# Substitutions in a minibinder for a Roseobacter NIPSNAP family protein

The binder covered a largely helical surface of a NIPSNAP family containing protein from Roseobacter, where aromatic side chains, alanines and a leucine lay between charged residues, with strands at one edge. All structures and binding effects described here were computed, not measured.

Target sequence: MITCTVRYEIDPAKLDAFERYARFWLYKIPAMGGTHHGYHMPHEGPNDIAYCHFSFPSLAAYEDYRARMWEDAECLAAYAFATETQCIRRYDRSFTRPVLDGKTPAELGLM

Starting 64-residue minibinder: SSFEFYKDAAAIKEFFDILRRDGADAAEEYIRELREAGEVEPELLRFFAAVVEELREEGKLDPF

This is the structural model for those sequences.
Amino acid sequence: MITCTVRYEIDPAKLDAFERYARFWLYKIPAMGGTHHGYHMPHEGPNDIAYCHFSFPSLAAYEDYRARMWEDAECLAAYAFATETQCIRRYDRSFTRPVLDGKTPAELGLM
Amino acid sequence: SSFEFYKDAAAIKEFFDILRRDGADAAEEYIRELREAGEVEPELLRFFAAVVEELREEGKLDPF
């Protein structure tokens, strides 16, 4: 399993637009074979930084998801929405290997 | 779940099909055709233009 983390620099005047964008991906990533771990909006600290985390079984599965995204009208509309609202100023993606690897702590014998 | 960001999903898909199949110049011609026809919202035409600009400047598209 591989986890994608996205660090977003957002426009703090457009938090509502970004949250609408985030709610779409909370729905869509699972519909496309991923697991979404959530979006985290600014609360205390910087007023313009958000994070999300989601996983796929492999980098190959992630690459397949990105290719299918280009053929999906809802995904393209979300890209249009984020572009037109300018709610995202900058982003970084990174990939890590999760220790739980899709299991619960109980399944790993940690409880 | 029904997430509606735009009502013109078919036009959005057609634009990206043209862009992938025939490249940026063909996609710009399609934008001009849509503008002349007046059947597509100006916001969507601005988005299509921004996509072509990103592709020309960066050499790739990388949706958020």

At the start, the binder's N-terminal loop lay against target R20, R23, F24, Y27 and F81. Its first helix covered W70, L76 and A77, its third met Y79, A80, T83 and E84, and its C-terminal loop reached R66, Y91 and R93. Each mutant was made from, and compared with, the best design so far, called the incumbent.

## 1. F3D and L61I

The mutant carrying F3D and L61I was expected to be a weaker binder than the starting design. Binder F3 had rested against target R23, F24 and Y27, and L61 against W70, both from loops. The mutant could not be placed reliably. Losing the aromatic ring was a plausible cause, but the substitutions were not separated.

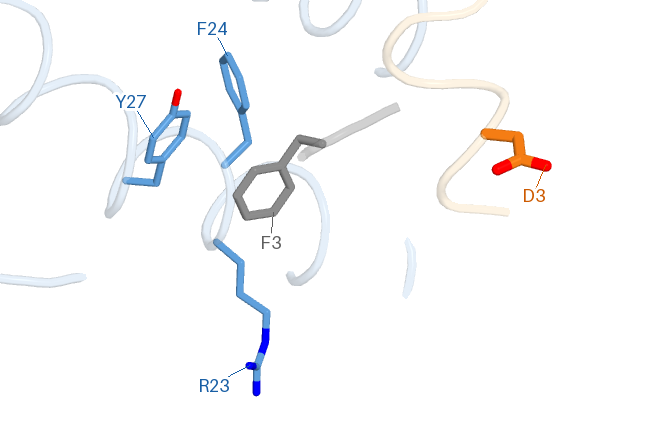
F3D beside target R23, F24 and Y27, with the mutant laid onto the earlier pose (old side chain gray, new one orange, target residues blue). Only one of the repeated predictions is pictured each time, with dashes for its possible hydrogen bonds; the text follows the consensus of the predictions, so the two can differ.

## 2. I12Y

I12Y gave a binder predicted to be weaker. In the first helix, I12 had made nonpolar contact with target L76 and A77. No dependable binding arrangement emerged with tyrosine, whose long ring may not have fitted so close to the target helix.

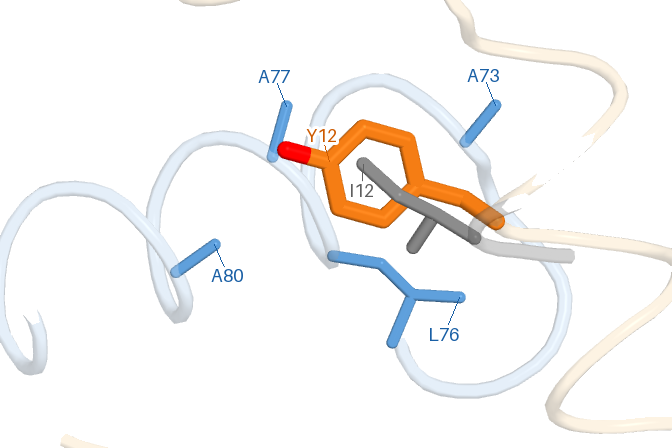
I12Y with target A73, L76, A77 and A80.

## 3. E4K

With E4K, a weaker binder was expected. This N-terminal loop residue had hydrogen-bonded to target R20 through its backbone, which lysine could in principle also do, yet the mutant's placement was uncertain. The contacts did not explain this, although a positive charge may have been unfavorable near the target's arginines.

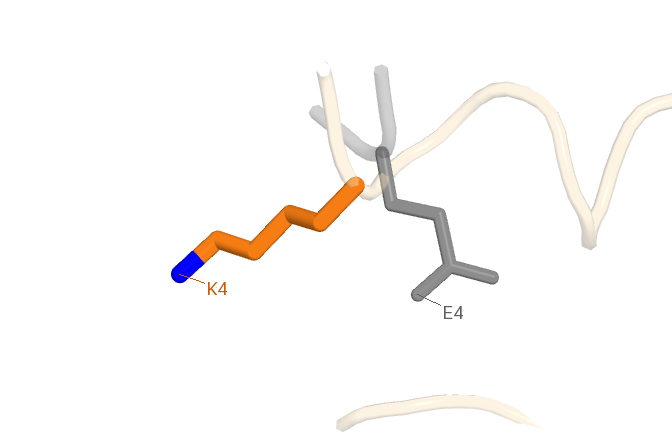
E4K, with no target residue close enough to be drawn.

## 4. F16Y

F16Y left predicted binding about the same and was not retained. In the first helix, F16 had touched target W70, L76 and Y79, and tyrosine kept only W70 and L76. Binder K13 gained a salt bridge to target E71, while F64 lost A82 and I88, so gains and losses may have balanced.

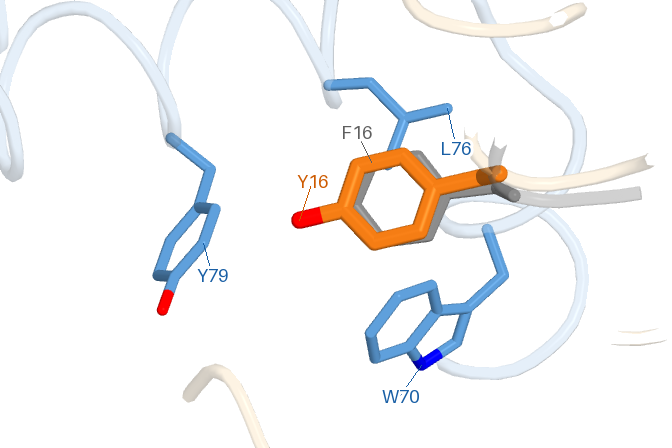
F16Y with target W70, L76 and Y79.

## 5. D62E

The D62E mutant was expected to be a stronger binder and became the incumbent. In the C-terminal loop, D62 had formed salt bridges with target R66 and R93 and hydrogen bonds with Y91, whereas the longer glutamate only grazed Y79. Elsewhere, binder F5 reached target Y21, Y6 hydrogen-bonded to the F81 backbone, and K13 met A73. The local contacts did not explain the gain, which may have reflected a resettling of the whole binder.

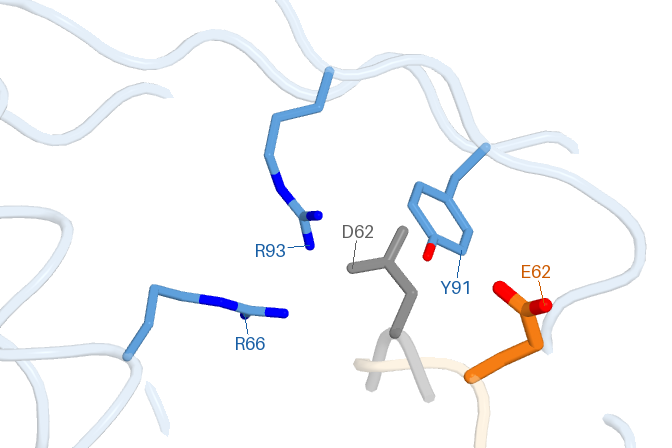
D62E with target R66, Y91 and R93.

## 6. E54Q

No appreciable change in binding was predicted for E54Q, and the incumbent stayed. This third-helix residue had lost its hydrogen bond to target Y79 when D62E was introduced. Neither glutamate nor glutamine now contacted the target consistently, which probably explained why removing the charge mattered little.

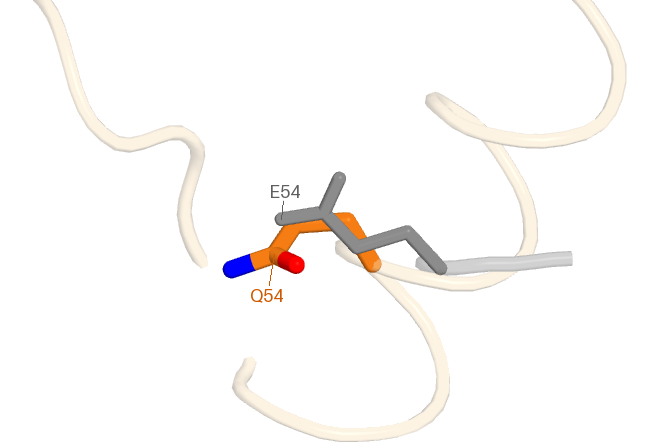
E54Q, with no target residue close enough to be drawn.

## 7. F3P and K13L

Combining F3P with K13L produced what was expected to be a much weaker binder. F3 had lain against target R23, F24 and Y27, and K13, in the first helix, against A73. The mutant had no trustworthy placement. Proline removes the aromatic ring and constrains the backbone, but this pair alone could not show which substitution was responsible.

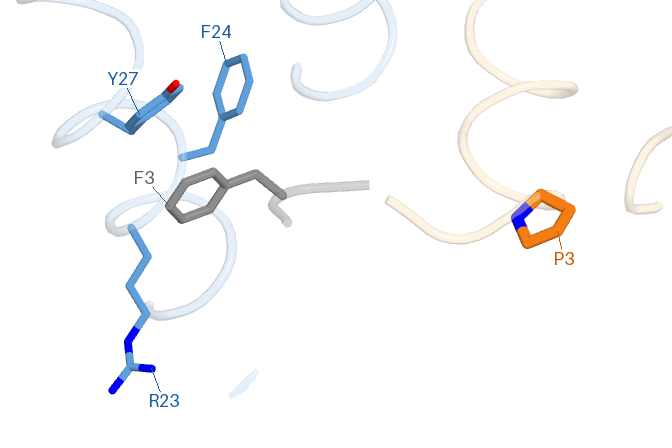
F3P beside target R23, F24 and Y27, with the mutant laid onto the earlier pose.

## 8. K13L and F64Y

K13L together with F64Y was expected to give a much stronger binder, and both joined D62E in the incumbent. The terminal F64 had touched target Y79 and made a backbone hydrogen bond to R66. Y64 lay against Y79, A82, I88 and Y91, with its backbone bonded to R93. Position 13 shifted from target A73 to E71, and a repulsion between binder D17 and E71 disappeared, as did a salt bridge from binder R20 to E71.

A better-seated terminal ring may have helped, but neither substitution was isolated. That leucine was tolerated here pointed to F3P as the likelier problem in the preceding mutant.

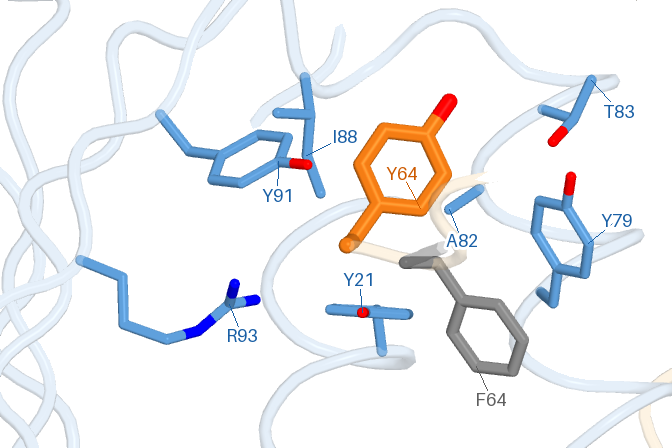
F64Y with target Y21, Y79, A82, T83, I88, Y91 and R93.

## 9. I12T

A much weaker binder was predicted for I12T. The smaller, more polar threonine kept target L76 but lost A77. Binder Y6 also lost its hold on F81, and R46 its salt bridge to E84. Together with I12Y, this suggested that the site required a closely fitting nonpolar side chain.

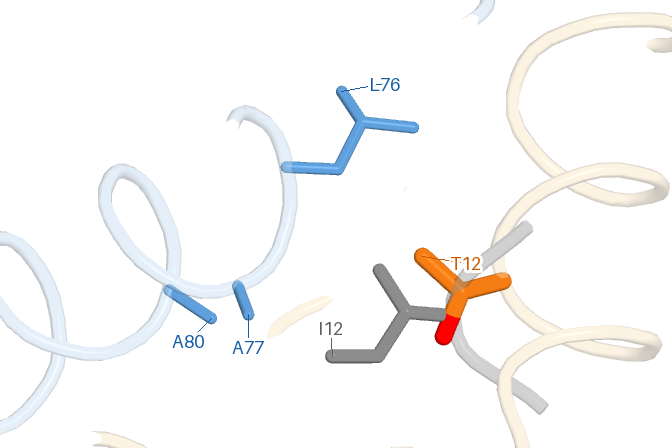
I12T with target L76, A77 and A80.

## 10. P63V

P63V was expected to make the design a much weaker binder. In the C-terminal loop, proline had rested against target W70 and Y79. Valine kept both, added M69 and made backbone hydrogen bonds to R66 and R93, so the contacts did not account for the result. Proline's rigidity may have been needed to hold the loop in shape.

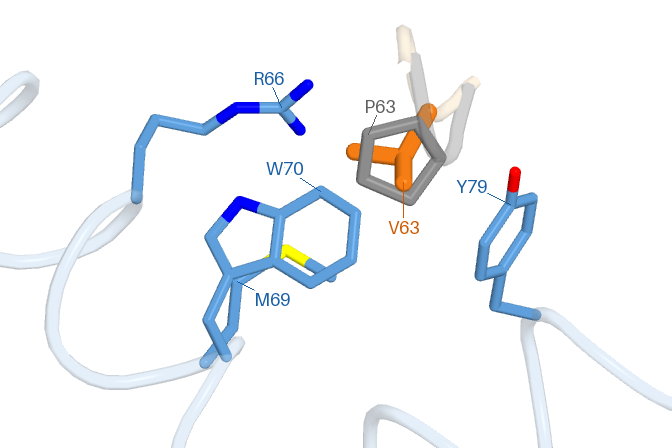
P63V with target R66, M69, W70 and Y79.

## 11. V51F

The V51F mutant was also predicted to be a much weaker binder. From the third helix, valine had only brushed target Y79, while phenylalanine reached Y79, A80 and T83. However, binder F47, one turn away, lost Y79 and A80, and Y6 lost its hydrogen bond to the F81 backbone. The new ring appeared to compete with its neighbor for the same surface.

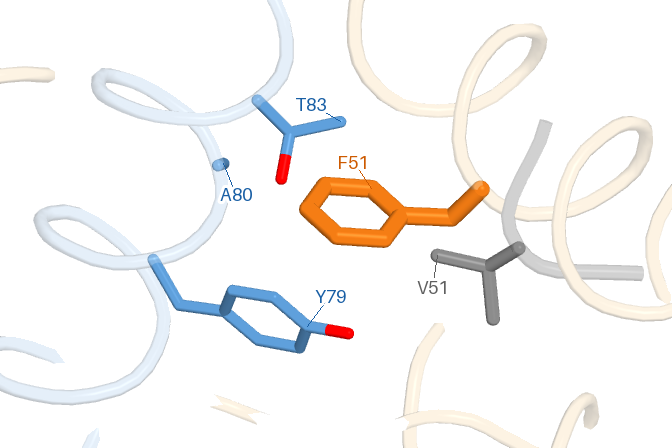
V51F with target Y79, A80 and T83.

## 12. I12F and F16Y

With I12F and F16Y, the design was expected to be a much weaker binder. These first-helix positions had jointly covered target W70, L76, A77 and Y79, and the mutant could not be positioned with confidence. F16Y had been neutral in the starting design, which cast suspicion on the bulkier ring at position 12.

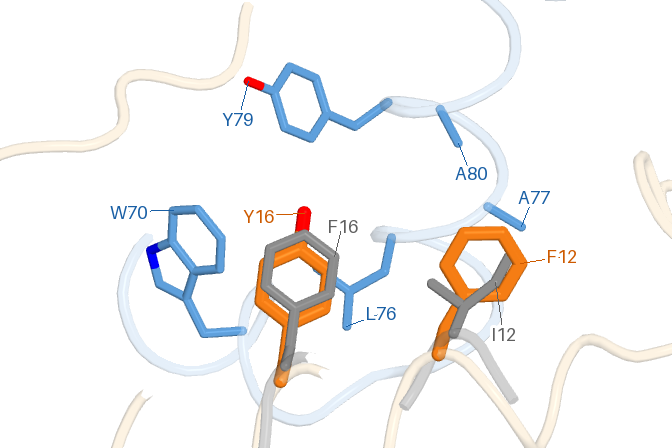
I12F and F16Y with target W70, L76, A77, Y79 and A80.

## 13. F3W and F47Y

Pairing F3W with F47Y yielded a much weaker predicted binder. F3 had contacted target R23, F24 and Y27, while F47 had covered Y79, A80, T83 and E84 from the third helix. No reliable arrangement was found for the mutant. Both substitutions enlarged an aromatic side chain, and either could have caused crowding.

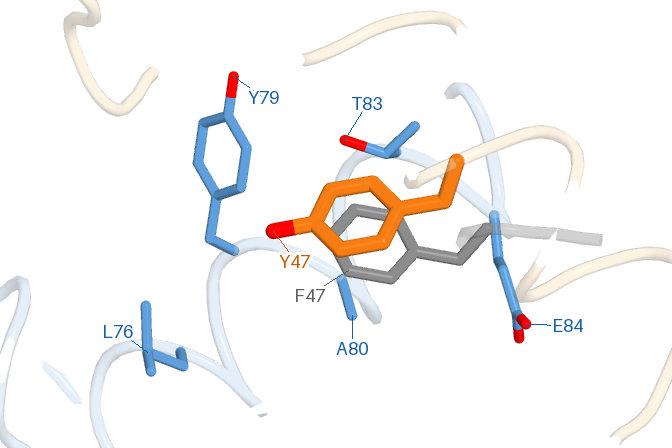
F47Y with target L76, Y79, A80, T83 and E84.

## 14. F47Y and L61F

The combination of F47Y and L61F was expected to be a much weaker binder. Y47 kept target A80, T83 and E84 but lost Y79, as did binder F16. F61 touched W70, just as leucine had. Poorer coverage of Y79 may have contributed, although the effect could not be assigned to either substitution.

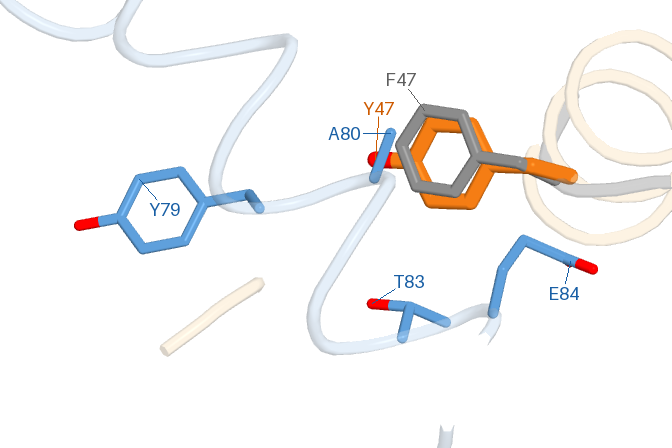
F47Y with target Y79, A80, T83 and E84.

## 15. Y6E

For Y6E, the expectation was a weaker binder. Tyrosine had lain against target A77, A80 and F81 and hydrogen-bonded to the backbone of A80 and F81. Glutamate made no lasting contact, and the N-terminal loop shifted, with F3 losing target Y27 and F5 losing target R20 and F24. The ring probably both covered this nonpolar patch and steadied the loop.

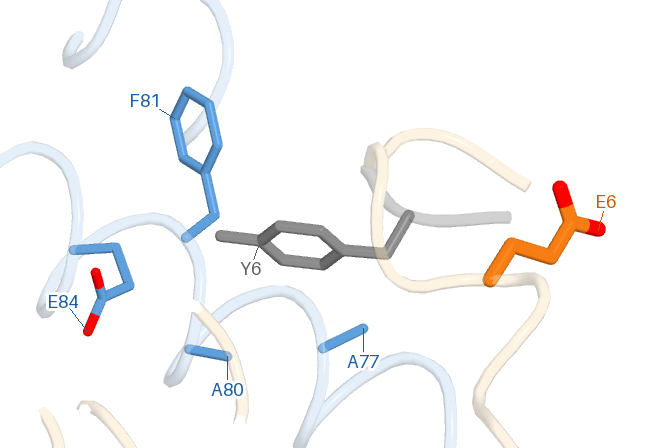
Y6E with target A77, A80, F81 and E84.

## 16. I12F

I12F alone was expected to give a much weaker binder. Where isoleucine had fitted against target L76 and A77, phenylalanine left the complex without a credible arrangement. This substitution was therefore enough to account for the result with I12F and F16Y, and it suggested that the site lacked room for a ring, with or without a hydroxyl.

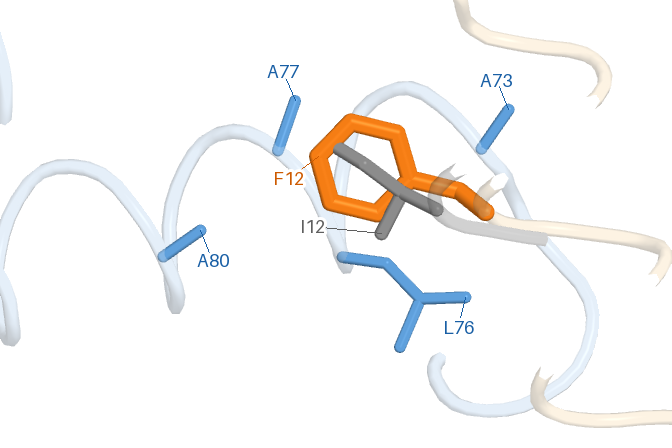
I12F with target A73, L76, A77 and A80.

## 17. F47S

The F47S mutant was expected to be a much stronger binder and replaced the incumbent. Serine kept target A80 and E84 but gave up Y79, T83 and the backbone hydrogen bond to E84. Binder A50 now reached target T83, L13 met A73, and binder R20 lay against W70, although Y6 and I12 lost some contacts. Removing the ring may have let the third helix settle closer to the target.

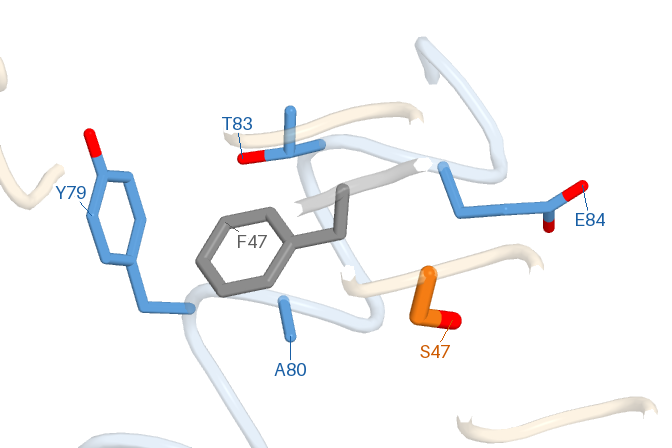
F47S with target Y79, A80, T83 and E84.

## 18. E4Q and R20K

Introducing E4Q and R20K into the binder made it a much weaker one by prediction. Q4 lost the backbone hydrogen bond to target R20, and K20, in the first helix, scarcely reached W70, against which arginine had rested. Binder F3 also lost target R23 and Y27, and F5 lost target R20. The loosened N-terminal loop was consistent with E4K, but R20K may have contributed as well.

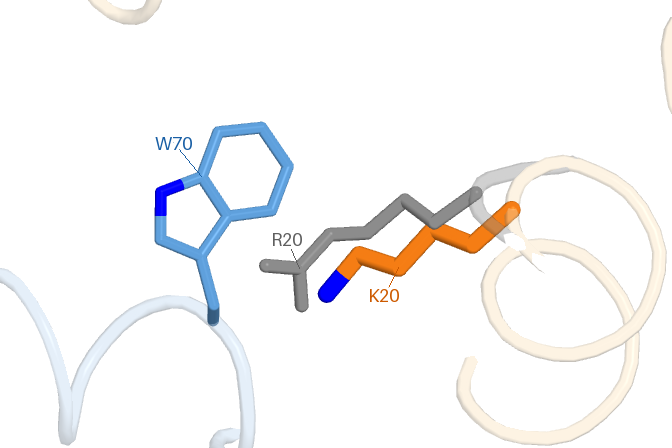
Binder R20K with target W70.

## 19. F5L and Y64F

F5L with Y64F was expected to be a much weaker binder. F5 had spanned target R20, Y21, F24, A77, A78 and F81, of which leucine kept only A77. At the other end, F64 retained Y79 and the backbone bond to R93, but lost A82, I88, Y91 and the tyrosine's hydrogen bond to T83. Both terminal loops lost contact, and their contributions were not separated.

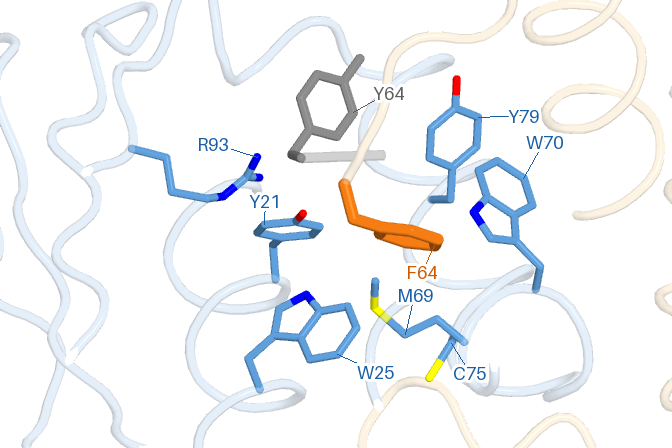
Y64F with target Y21, W25, M69, W70, C75, Y79 and R93.

## The final design and what the target favored

The best design was mutant 17, which carried K13L, F47S, D62E and F64Y. It was expected to be a much stronger binder than the start, and its interface was modelled with confidence.

Final sequence: SSFEFYKDAAAILEFFDILRRDGADAAEEYIRELREAGEVEPELLRSFAAVVEELREEGKLEPY

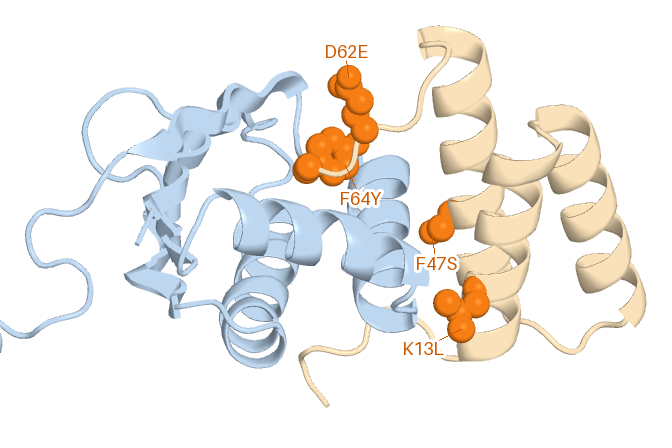
The final complex, with the target pale blue, the binder pale orange and side chains that differ from the start as orange spheres.

The predictions favored an aromatic N-terminal loop, with binder F3 against target R23, F24 and Y27, F5 between F24 and F81, and Y6 against A77 and F81. Glutamate was preferred over lysine at position 4. The evidence for F3 and F5 came only from paired substitutions.

In the first helix, they favored a medium-sized nonpolar side chain, isoleucine, at position 12 against target L76. Phenylalanine or tyrosine suited position 16 beside W70, and the final design had L13 at A73 and its own R20 at W70. In the third helix, small side chains were preferred facing target A80, T83 and E84, namely serine at 47 and valine at 51.

In the C-terminal loop, the predictions favored E62, which finally hydrogen-bonded to target Y91, and P63 against W70 and Y79. Y64, introduced along with L13, lay among Y79, A82, I88 and Y91 and hydrogen-bonded to T83.

The predictions argued against rings at positions 12 and 51, threonine at 12, an acid at 6 and valine in place of P63. Extra local contacts did not by themselves signal improvement, and the favored designs appeared to fit the target helices closely while keeping both terminal loops seated.